# Mutating a minibinder against a Nitrospira HigA-family antidote protein

The binder covers a largely helical surface of a HigA-family addiction module antidote protein from Nitrospira sp., where aliphatic and aromatic side chains lie among charged ones and adjoin an N-terminal loop. The 80-residue binder meets this surface with helices 1 and 3. None of the binders was made or assayed, so all structures and binding effects are predictions.

Target sequence: MKDLIGQPIHPGEVLGEVYMKSAQPPLSVRDVAESIDVSPRELVNFLEGQRPATMPLAARLAMRFRTTPAYWLGLQALYDTRSHASKLATVRPLTTKQPRR

Starting binder: MNAKDLTYEDLIKMLREYEKLGGEGDMETIKAEYEELSRMIEESGVDPEEKRFLQRLLKTYLEYNLMMAAIRQAAAEAAQ

In silico complex, binder last:
């Protein structure tokens, strides 16, 4: 049995569930891909979590869905952090101040 | 509004409005609204799989909102 409650949400899952499936009427992959000028294959890869929300994709999504690019980039950063944090819990982040220099 | 009457689509809309607090809300308000929405999800009549997705989404939006609020505060302090 897999515990899905703790799994991080990829921004592609947010796009698919929150913006496409919940729209009235639901938005198709073809229509969204055309509207943001990406191939349907690239969009499906994003929806399935196989590629990240890059800056170009985030900007296109922001214009199409009237968000900011920071929204999609922020969701991606949170996904990356949570996905890697479980595997890298002992790694300490580099602090910003380096007074020894 | 009665939480048990809320539909899945109602809750999605409420979470979409919640994520906007990162742009203007303070961290205390962001956390308080998270707790209220989490309770409303659990009290709703939507099925358990929908509740699980909504809780995952809500937690993601909490973290997003706190991150954006922190960025906003840092930017405001740098401008002083």
């Amino acid at each position: 049995m897999k515990d899905l409650i703790g799994q991080p949400i990829h921004p592609g899952e947010v796009l698919g569930e929150v913006y496409m499936k919940s729209a009235q009427p639901p938005l198709s992959v073809r229509d969204v891909a055309e509207s943001i000028d990406v191939s349907p294959r690239e969009l499906v890869n994003f929806l399935e979590g196989q590629r990240p929300a890059t800056m170009p994709l985030a900007a296109r999504l922001a214009m199409r869905f009237r968000t900011t690019p920071a929204y999609w980039l922020g969701l991606q950063a949170l996904y990356d952090t949570r996905s890697h944090a479980s595997k890298l819990a002992t790694v300490r982040p580099l602090t910003t101040k380096q007074p020894r220099r | 509004m009665n939480a048990k009457d809320l539909t899945y689509e109602d809750l999605i809309k409420m979470l979409r409005e919640y994520e906007k607090l990162g742009g203007e809300g303070d961290m205390e308000t962001i956390k308080a609204e998270y707790e209220e929405l989490s309770r409303m999800i659990e009290e709703s009549g939507v099925d358990p799989e929908e509740k699980r997705f909504l809780q995952r989404l809500l937690k993601t939006y909490l973290e997003y909102n706190l991150m954006m609020a922190a960025i906003r505060q840092a930017a405001a302090e740098a401008a002083q």

Each step mutates the running best, initially the starting binder, and is compared with it.

## Helices 1 and 3 around target Glu13 and Val18

In step 1, the R16K/F53Y variant is predicted to engage the target far less strongly than the running best. Binder Lys16 keeps the arginine's contacts with target Val18 and Tyr19. Binder Phe53 lies against target Glu13 and Glu17, whereas tyrosine exchanges Glu13 for Ile9, suggesting that the hydroxyl repositions the ring.

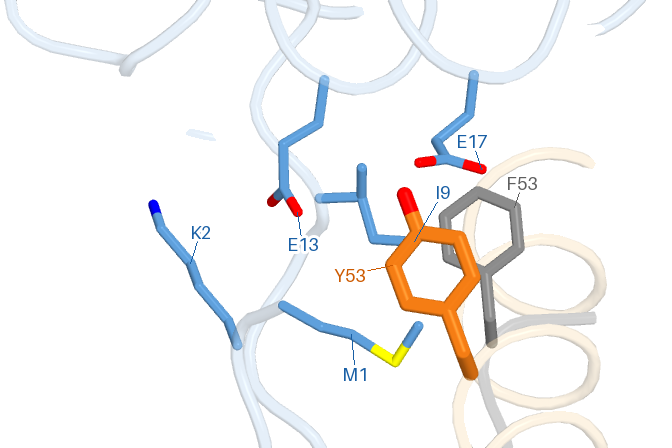
F53Y near target Ile9, Glu13 and Glu17, with the old side chain gray, the new one orange and target residues blue. Each close-up shows one of several predicted models, with close polar atoms joined by dashes; some don't hold up in repeat predictions, and the text doesn't count them.

Step 2 introduces R56Y and E63I, which sharply decrease predicted affinity. The variant has no reliable modelled placement. Both mutations remove helix 3 salt bridges: binder Arg56 to target Glu13, and binder Glu63 to target Arg82. The arginine also hydrogen-bonds to the backbone of target Gln7 and Pro8.

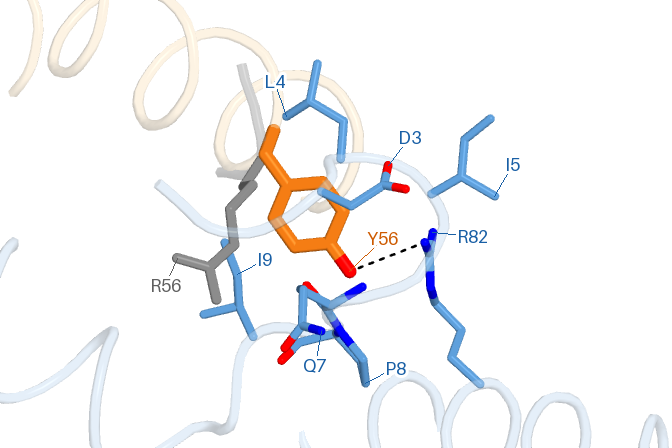
R56Y beside target Gln7, Pro8 and Ile9.

Step 3 combines E9R, R16K, K20L and G23E in helix 1, and predicted affinity increases. Binder Glu9 only grazes target Gln24, while arginine rests against it and hydrogen-bonds to the backbone of target Ser22. Binder position 16 keeps its partners, and positions 20 and 23 make no lasting contact. Arginine's reach may help, but its contribution is not isolated. This variant becomes the running best.

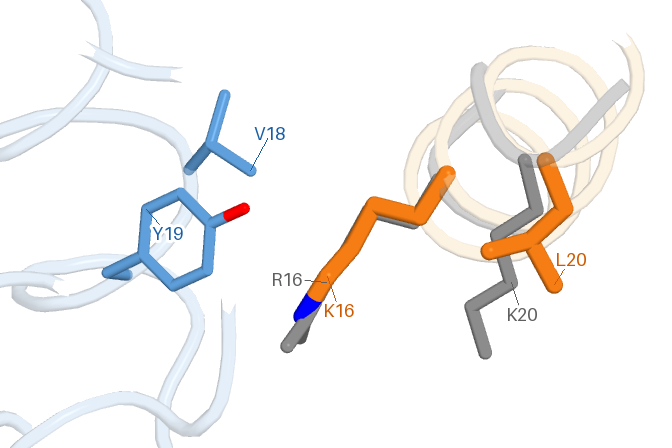
R16K and K20L, with target Val18 and Tyr19.

## Helix 3 between target Glu17 and Tyr71

In step 4, the F53I/Q55H/Y61W/E63K variant is predicted to bind far more weakly. Binder Ile53 retains target Glu17 but loses Glu13 and Val18, and His55 gives up a marginal contact with target Ile5. Binder Trp61 preserves the hydrogen bond to target Tyr71. Binder Lys63 replaces a salt bridge with a positive charge near target Arg82, probably causing repulsion.

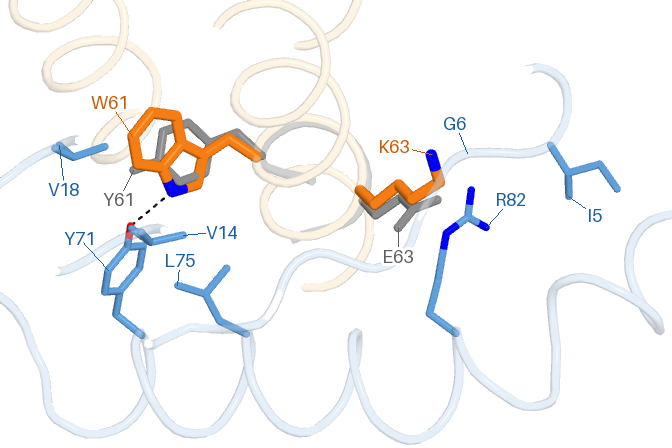
Y61W and E63K among target Val18, Tyr71 and Arg82.

Introducing F53Y and L62Y in step 5 greatly lowers predicted affinity. Binder Tyr53 hydrogen-bonds to target Glu13 but leaves Val18, and binder Arg56 loses its salt bridge to that glutamate. The hydroxyl may compete with the arginine here. Neither residue at binder position 62 holds a target contact.

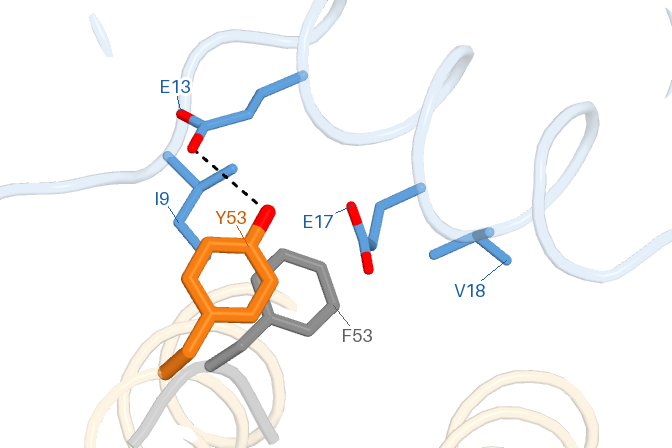
F53Y with target Ile9, Glu13, Glu17 and Val18.

Step 6 pairs K13L with Y61I, and predicted affinity falls far below the running best. Binder Leu13 gains only a glancing contact with target Ser22. Binder Ile61 loses the tyrosine's hydrogen bond and most of its packing with target Tyr71, while binder Glu19 forms hydrogen bonds to target Tyr19 and Tyr71. These contacts do not establish the cause.

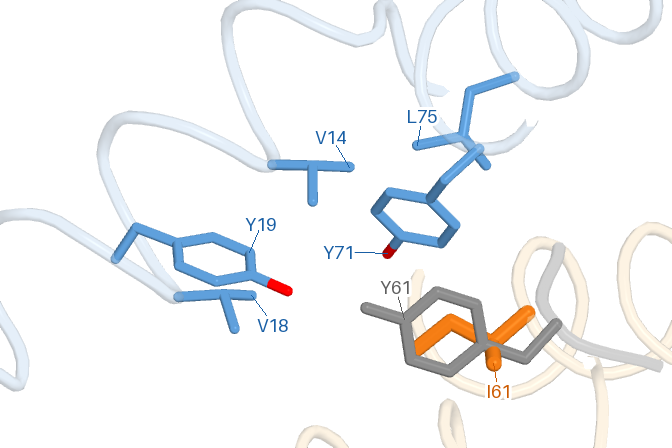
Y61I near target Val18, Tyr19 and Tyr71.

## The target's N-terminal loop and neighbouring helices

In step 7, the Y8E/R9K/R56T/K59E variant is expected to engage the target much less strongly. It cannot be placed with confidence. Binder Glu8 substitutes an acid for the tyrosine that hydrogen-bonds to acidic target Glu17, and Thr56 cannot form the arginine's salt bridge to target Glu13. Either could contribute.

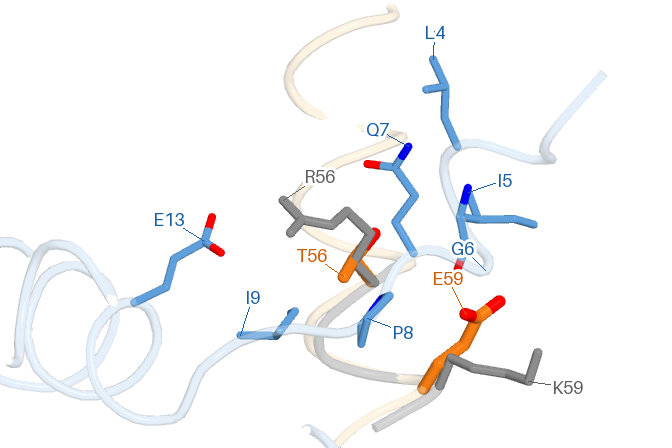
R56T and K59E, with the variant overlaid on the earlier pose beside target Pro8, Ile9 and Glu13.

Step 8 introduces Y8R, R52K, R56K and Y64D, which decrease predicted affinity substantially. Binder Arg8 forms a salt bridge with target Glu17 but approaches positively charged Lys21. Binder Lys52 loses target Leu4, and Lys56 keeps the Glu13 bridge without the Pro8 backbone bond. Binder Asp64 trades target Tyr71 and Gly74 for Leu78. Added charge pairing evidently does not offset the other changes.

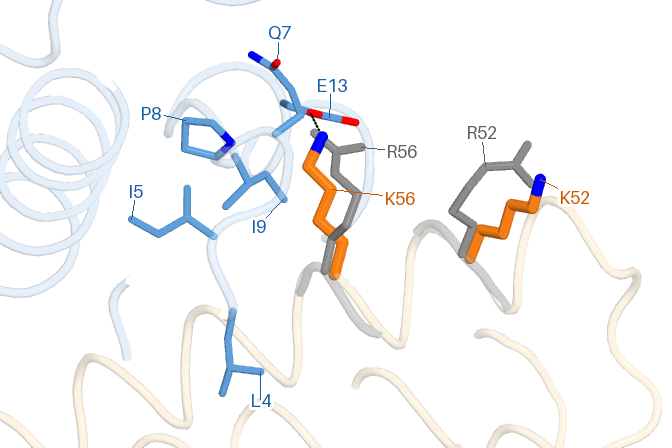
R56K and R52K near target Leu4, Pro8 and Glu13.

## The surface from target Tyr71 to Arg82

Step 9 combines E19A and Y61I, and predicted affinity roughly matches the running best, which is retained. Binder Ala19 still touches target Tyr71, but Ile61 loses that contact entirely. The binder's Tyr61 hydrogen bond therefore appears dispensable in this combination, so its loss alone is an incomplete explanation for step 6.

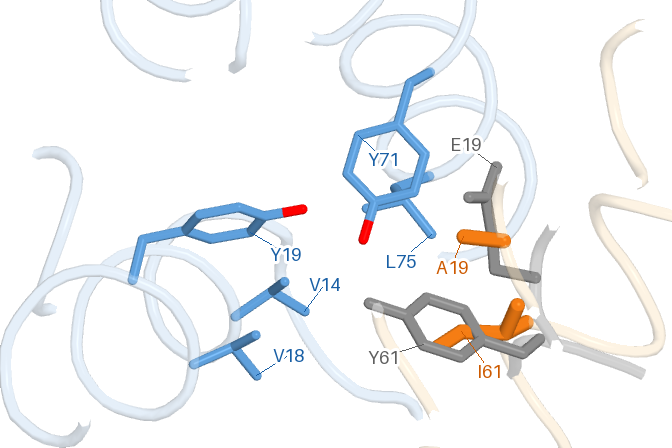
Y61I and E19A around target Tyr19, Tyr71 and Leu75.

In step 10, the R52A/F53Y/K59R/Y64R variant is predicted to bind far less strongly. Binder Arg59 gains a salt bridge to target Asp3, Arg64 hydrogen-bonds to the backbone of target Ala70 and Tyr71, and Tyr53 bonds to target Glu13. Meanwhile, binder Ala52 loses target Leu4, and Arg56 loses the Pro8 backbone bond. The new polar contacts may not repay the cost of shedding water.

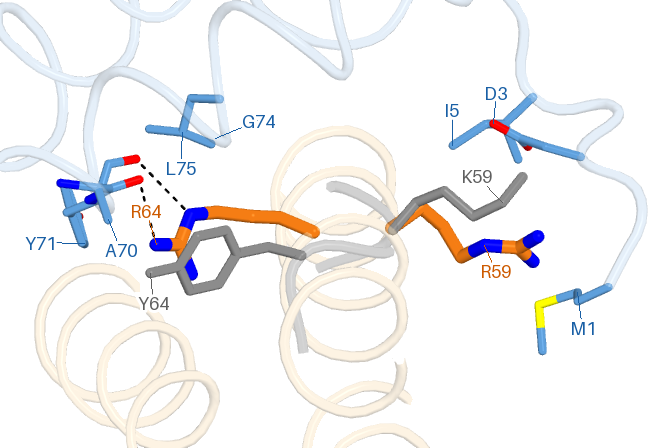
Y64R and K59R with target Asp3, Ala70 and Tyr71.

Introducing K16E and E63A in step 11 causes a large drop in predicted affinity. Binder Glu16 retains target Val18 but loses Tyr19. Binder Ala63 still touches target Leu78 but cannot pair with Arg82. Both losses are plausible causes.

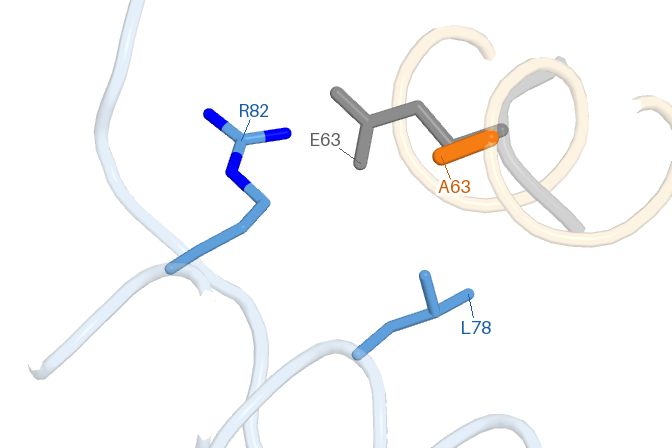
E63A beside target Leu78 and Arg82.

Step 12 pairs E19A with L62Y, and predicted affinity rises. Binder Ala19 now only brushes target Tyr71, Tyr62 has no persistent target contact, and Tyr61 gains target Leu75. Removing an acid near the aromatic patch may let the helices settle better, although neither mutation is examined alone. Both are carried into the new running best.

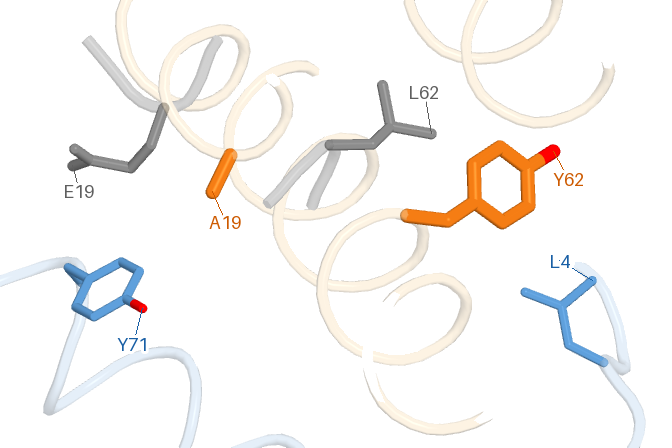
E19A and L62Y, with target Leu4 and Tyr71.

## The centre and rims of the interface

In step 13, the K16Y/E23P/F53M/Y61H variant is predicted to engage the target much more weakly. Binder Tyr16 loses target Val18, and Met53 loses target Glu13. Binder Pro23 removes a hydrogen bond that Glu23 makes to target Thr68 in the running best. Binder His61 still bonds to target Tyr71 but exchanges Leu75 for Val14. The penalty may be spread across these sites.

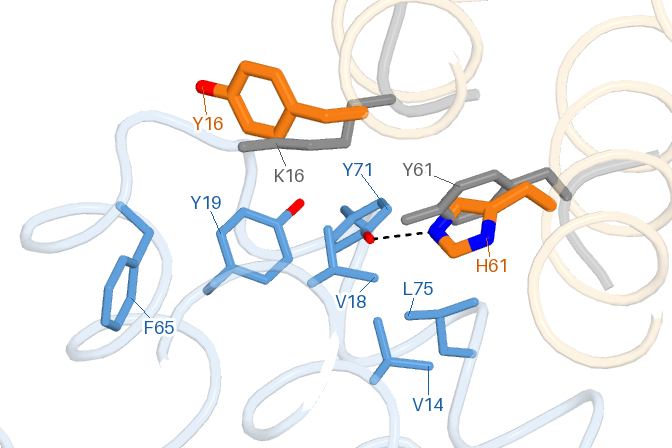
Y61H and K16Y near target Val14, Val18, Tyr19 and Tyr71.

Step 14 introduces Y8L, R9L, Y61I and E63K, which greatly decrease predicted affinity. No dependable binding arrangement emerges. Binder Leu8 and Ile61 lack the hydroxyls that bond to target Glu17 and Tyr71, and Lys63 reverses the charge that pairs with target Arg82.

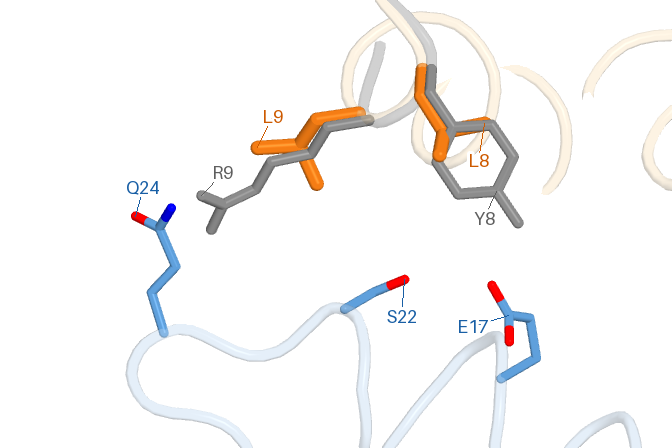
R9L and Y8L, with the variant overlaid on the earlier pose near target Glu17, Ser22 and Gln24.

Step 15 combines F53Y and Y61W, and predicted affinity is far lower. Binder Trp61 keeps its bond to target Tyr71 but exchanges Leu75 for Val18. Binder Tyr53 bonds to target Glu13, and Arg56 loses its bridge, as in step 5. That bridge survives F53Y in steps 1 and 10, however, so competition cannot explain every tyrosine variant.

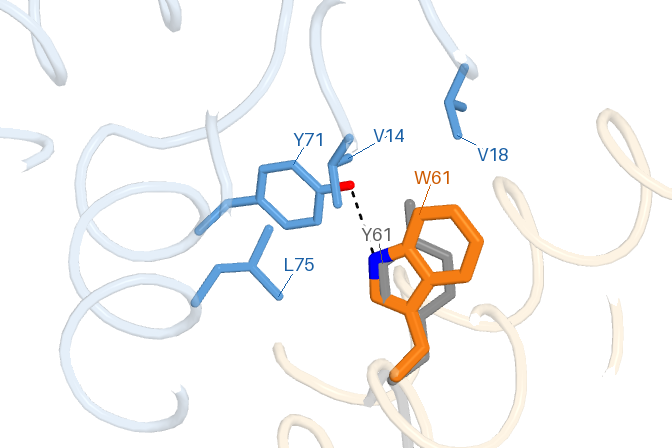
Y61W among target Val14, Val18, Tyr71 and Leu75.

In step 16, the R9F/K16R/E63I/A79F variant is predicted to bind less strongly, though the loss is not large. Binder Phe9 moves from target Gln24 to Ser22, Arg16 keeps the lysine's partners, and Phe79 makes no sustained contact. Binder Ile63 retains target Leu78 but forfeits the Arg82 salt bridge, a likely contributor.

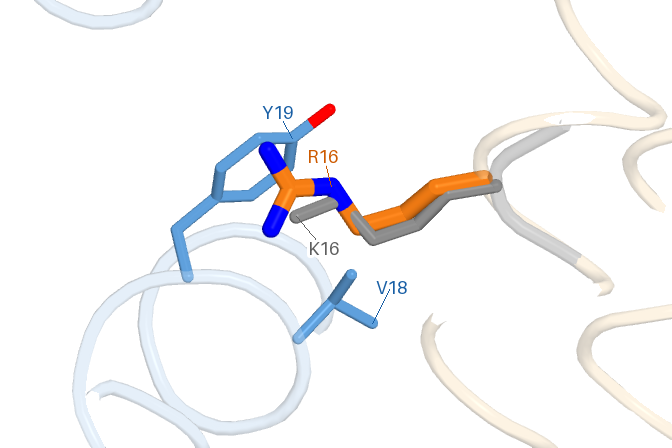
K16R against target Val18 and Tyr19.

Introducing R9Q, E23L, Y64K and M67Q in step 17 sharply reduces predicted affinity. Binder Gln9 hydrogen-bonds to target Gln24, but Leu23 loses the bond to target Thr68. Binder Lys64 and Gln67 both leave target Gly74, and Gln67 scarcely reaches Leu78. Glycine exposes a flat patch of helix that aromatic and nonpolar side chains probably cover better.

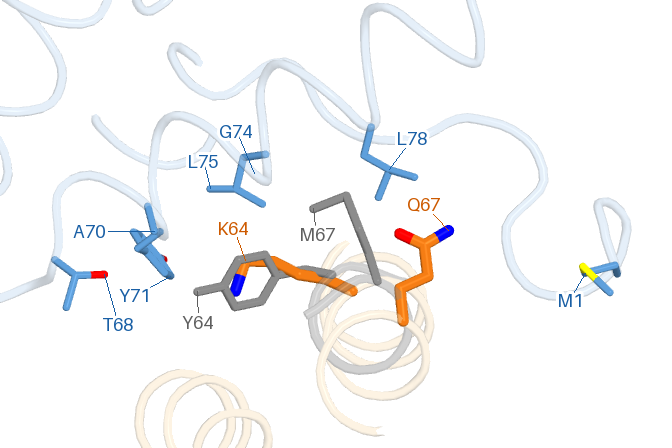
Y64K and M67Q near target Tyr71, Gly74 and Leu78.

## What the target asks of a binder

The best design comes from step 12 and carries E9R, R16K, E19A, K20L, G23E and L62Y. Its interface is modelled confidently, and it is predicted to bind far better than the starting binder.

Final binder: MNAKDLTYRDLIKMLKEYALLGEEGDMETIKAEYEELSRMIEESGVDPEEKRFLQRLLKTYYEYNLMMAAIRQAAAEAAQ

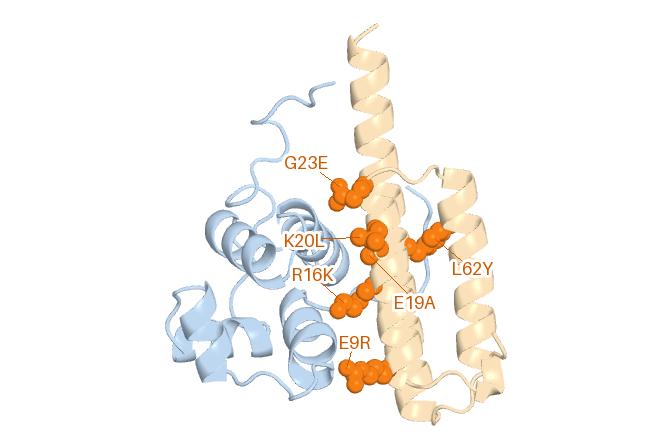
The final complex, with the target pale blue, the binder pale orange and side chains that differ from the start as orange spheres.

Because mutations always come in groups, these preferences are inferences. The predictions favor a nonpolar centre, with binder Ile12 and Leu57 against target Val18, and Tyr64 and Met67 covering target Gly74. Binder Tyr61 suits target Tyr71 and Leu75, although isoleucine is tolerated alongside Ala19. Flanking this centre, they favor binder Arg56 opposite target Glu13, Glu63 opposite target Arg82, and the Phe53 ring against target Glu13 and Glu17.

On helix 1, they favor binder Tyr8 bonding to target Glu17, Arg9 reaching target Gln24 and Glu23 bonding to target Thr68. Binder position 16 suits a long basic side chain across target Val18 and Tyr19, and position 19 accepts a small one.

The predictions argue against tyrosine at binder position 53, charged residues at 64, and replacing either Arg56 or Glu63. They give little support to adding polar contacts at the expense of existing packing and charge pairs.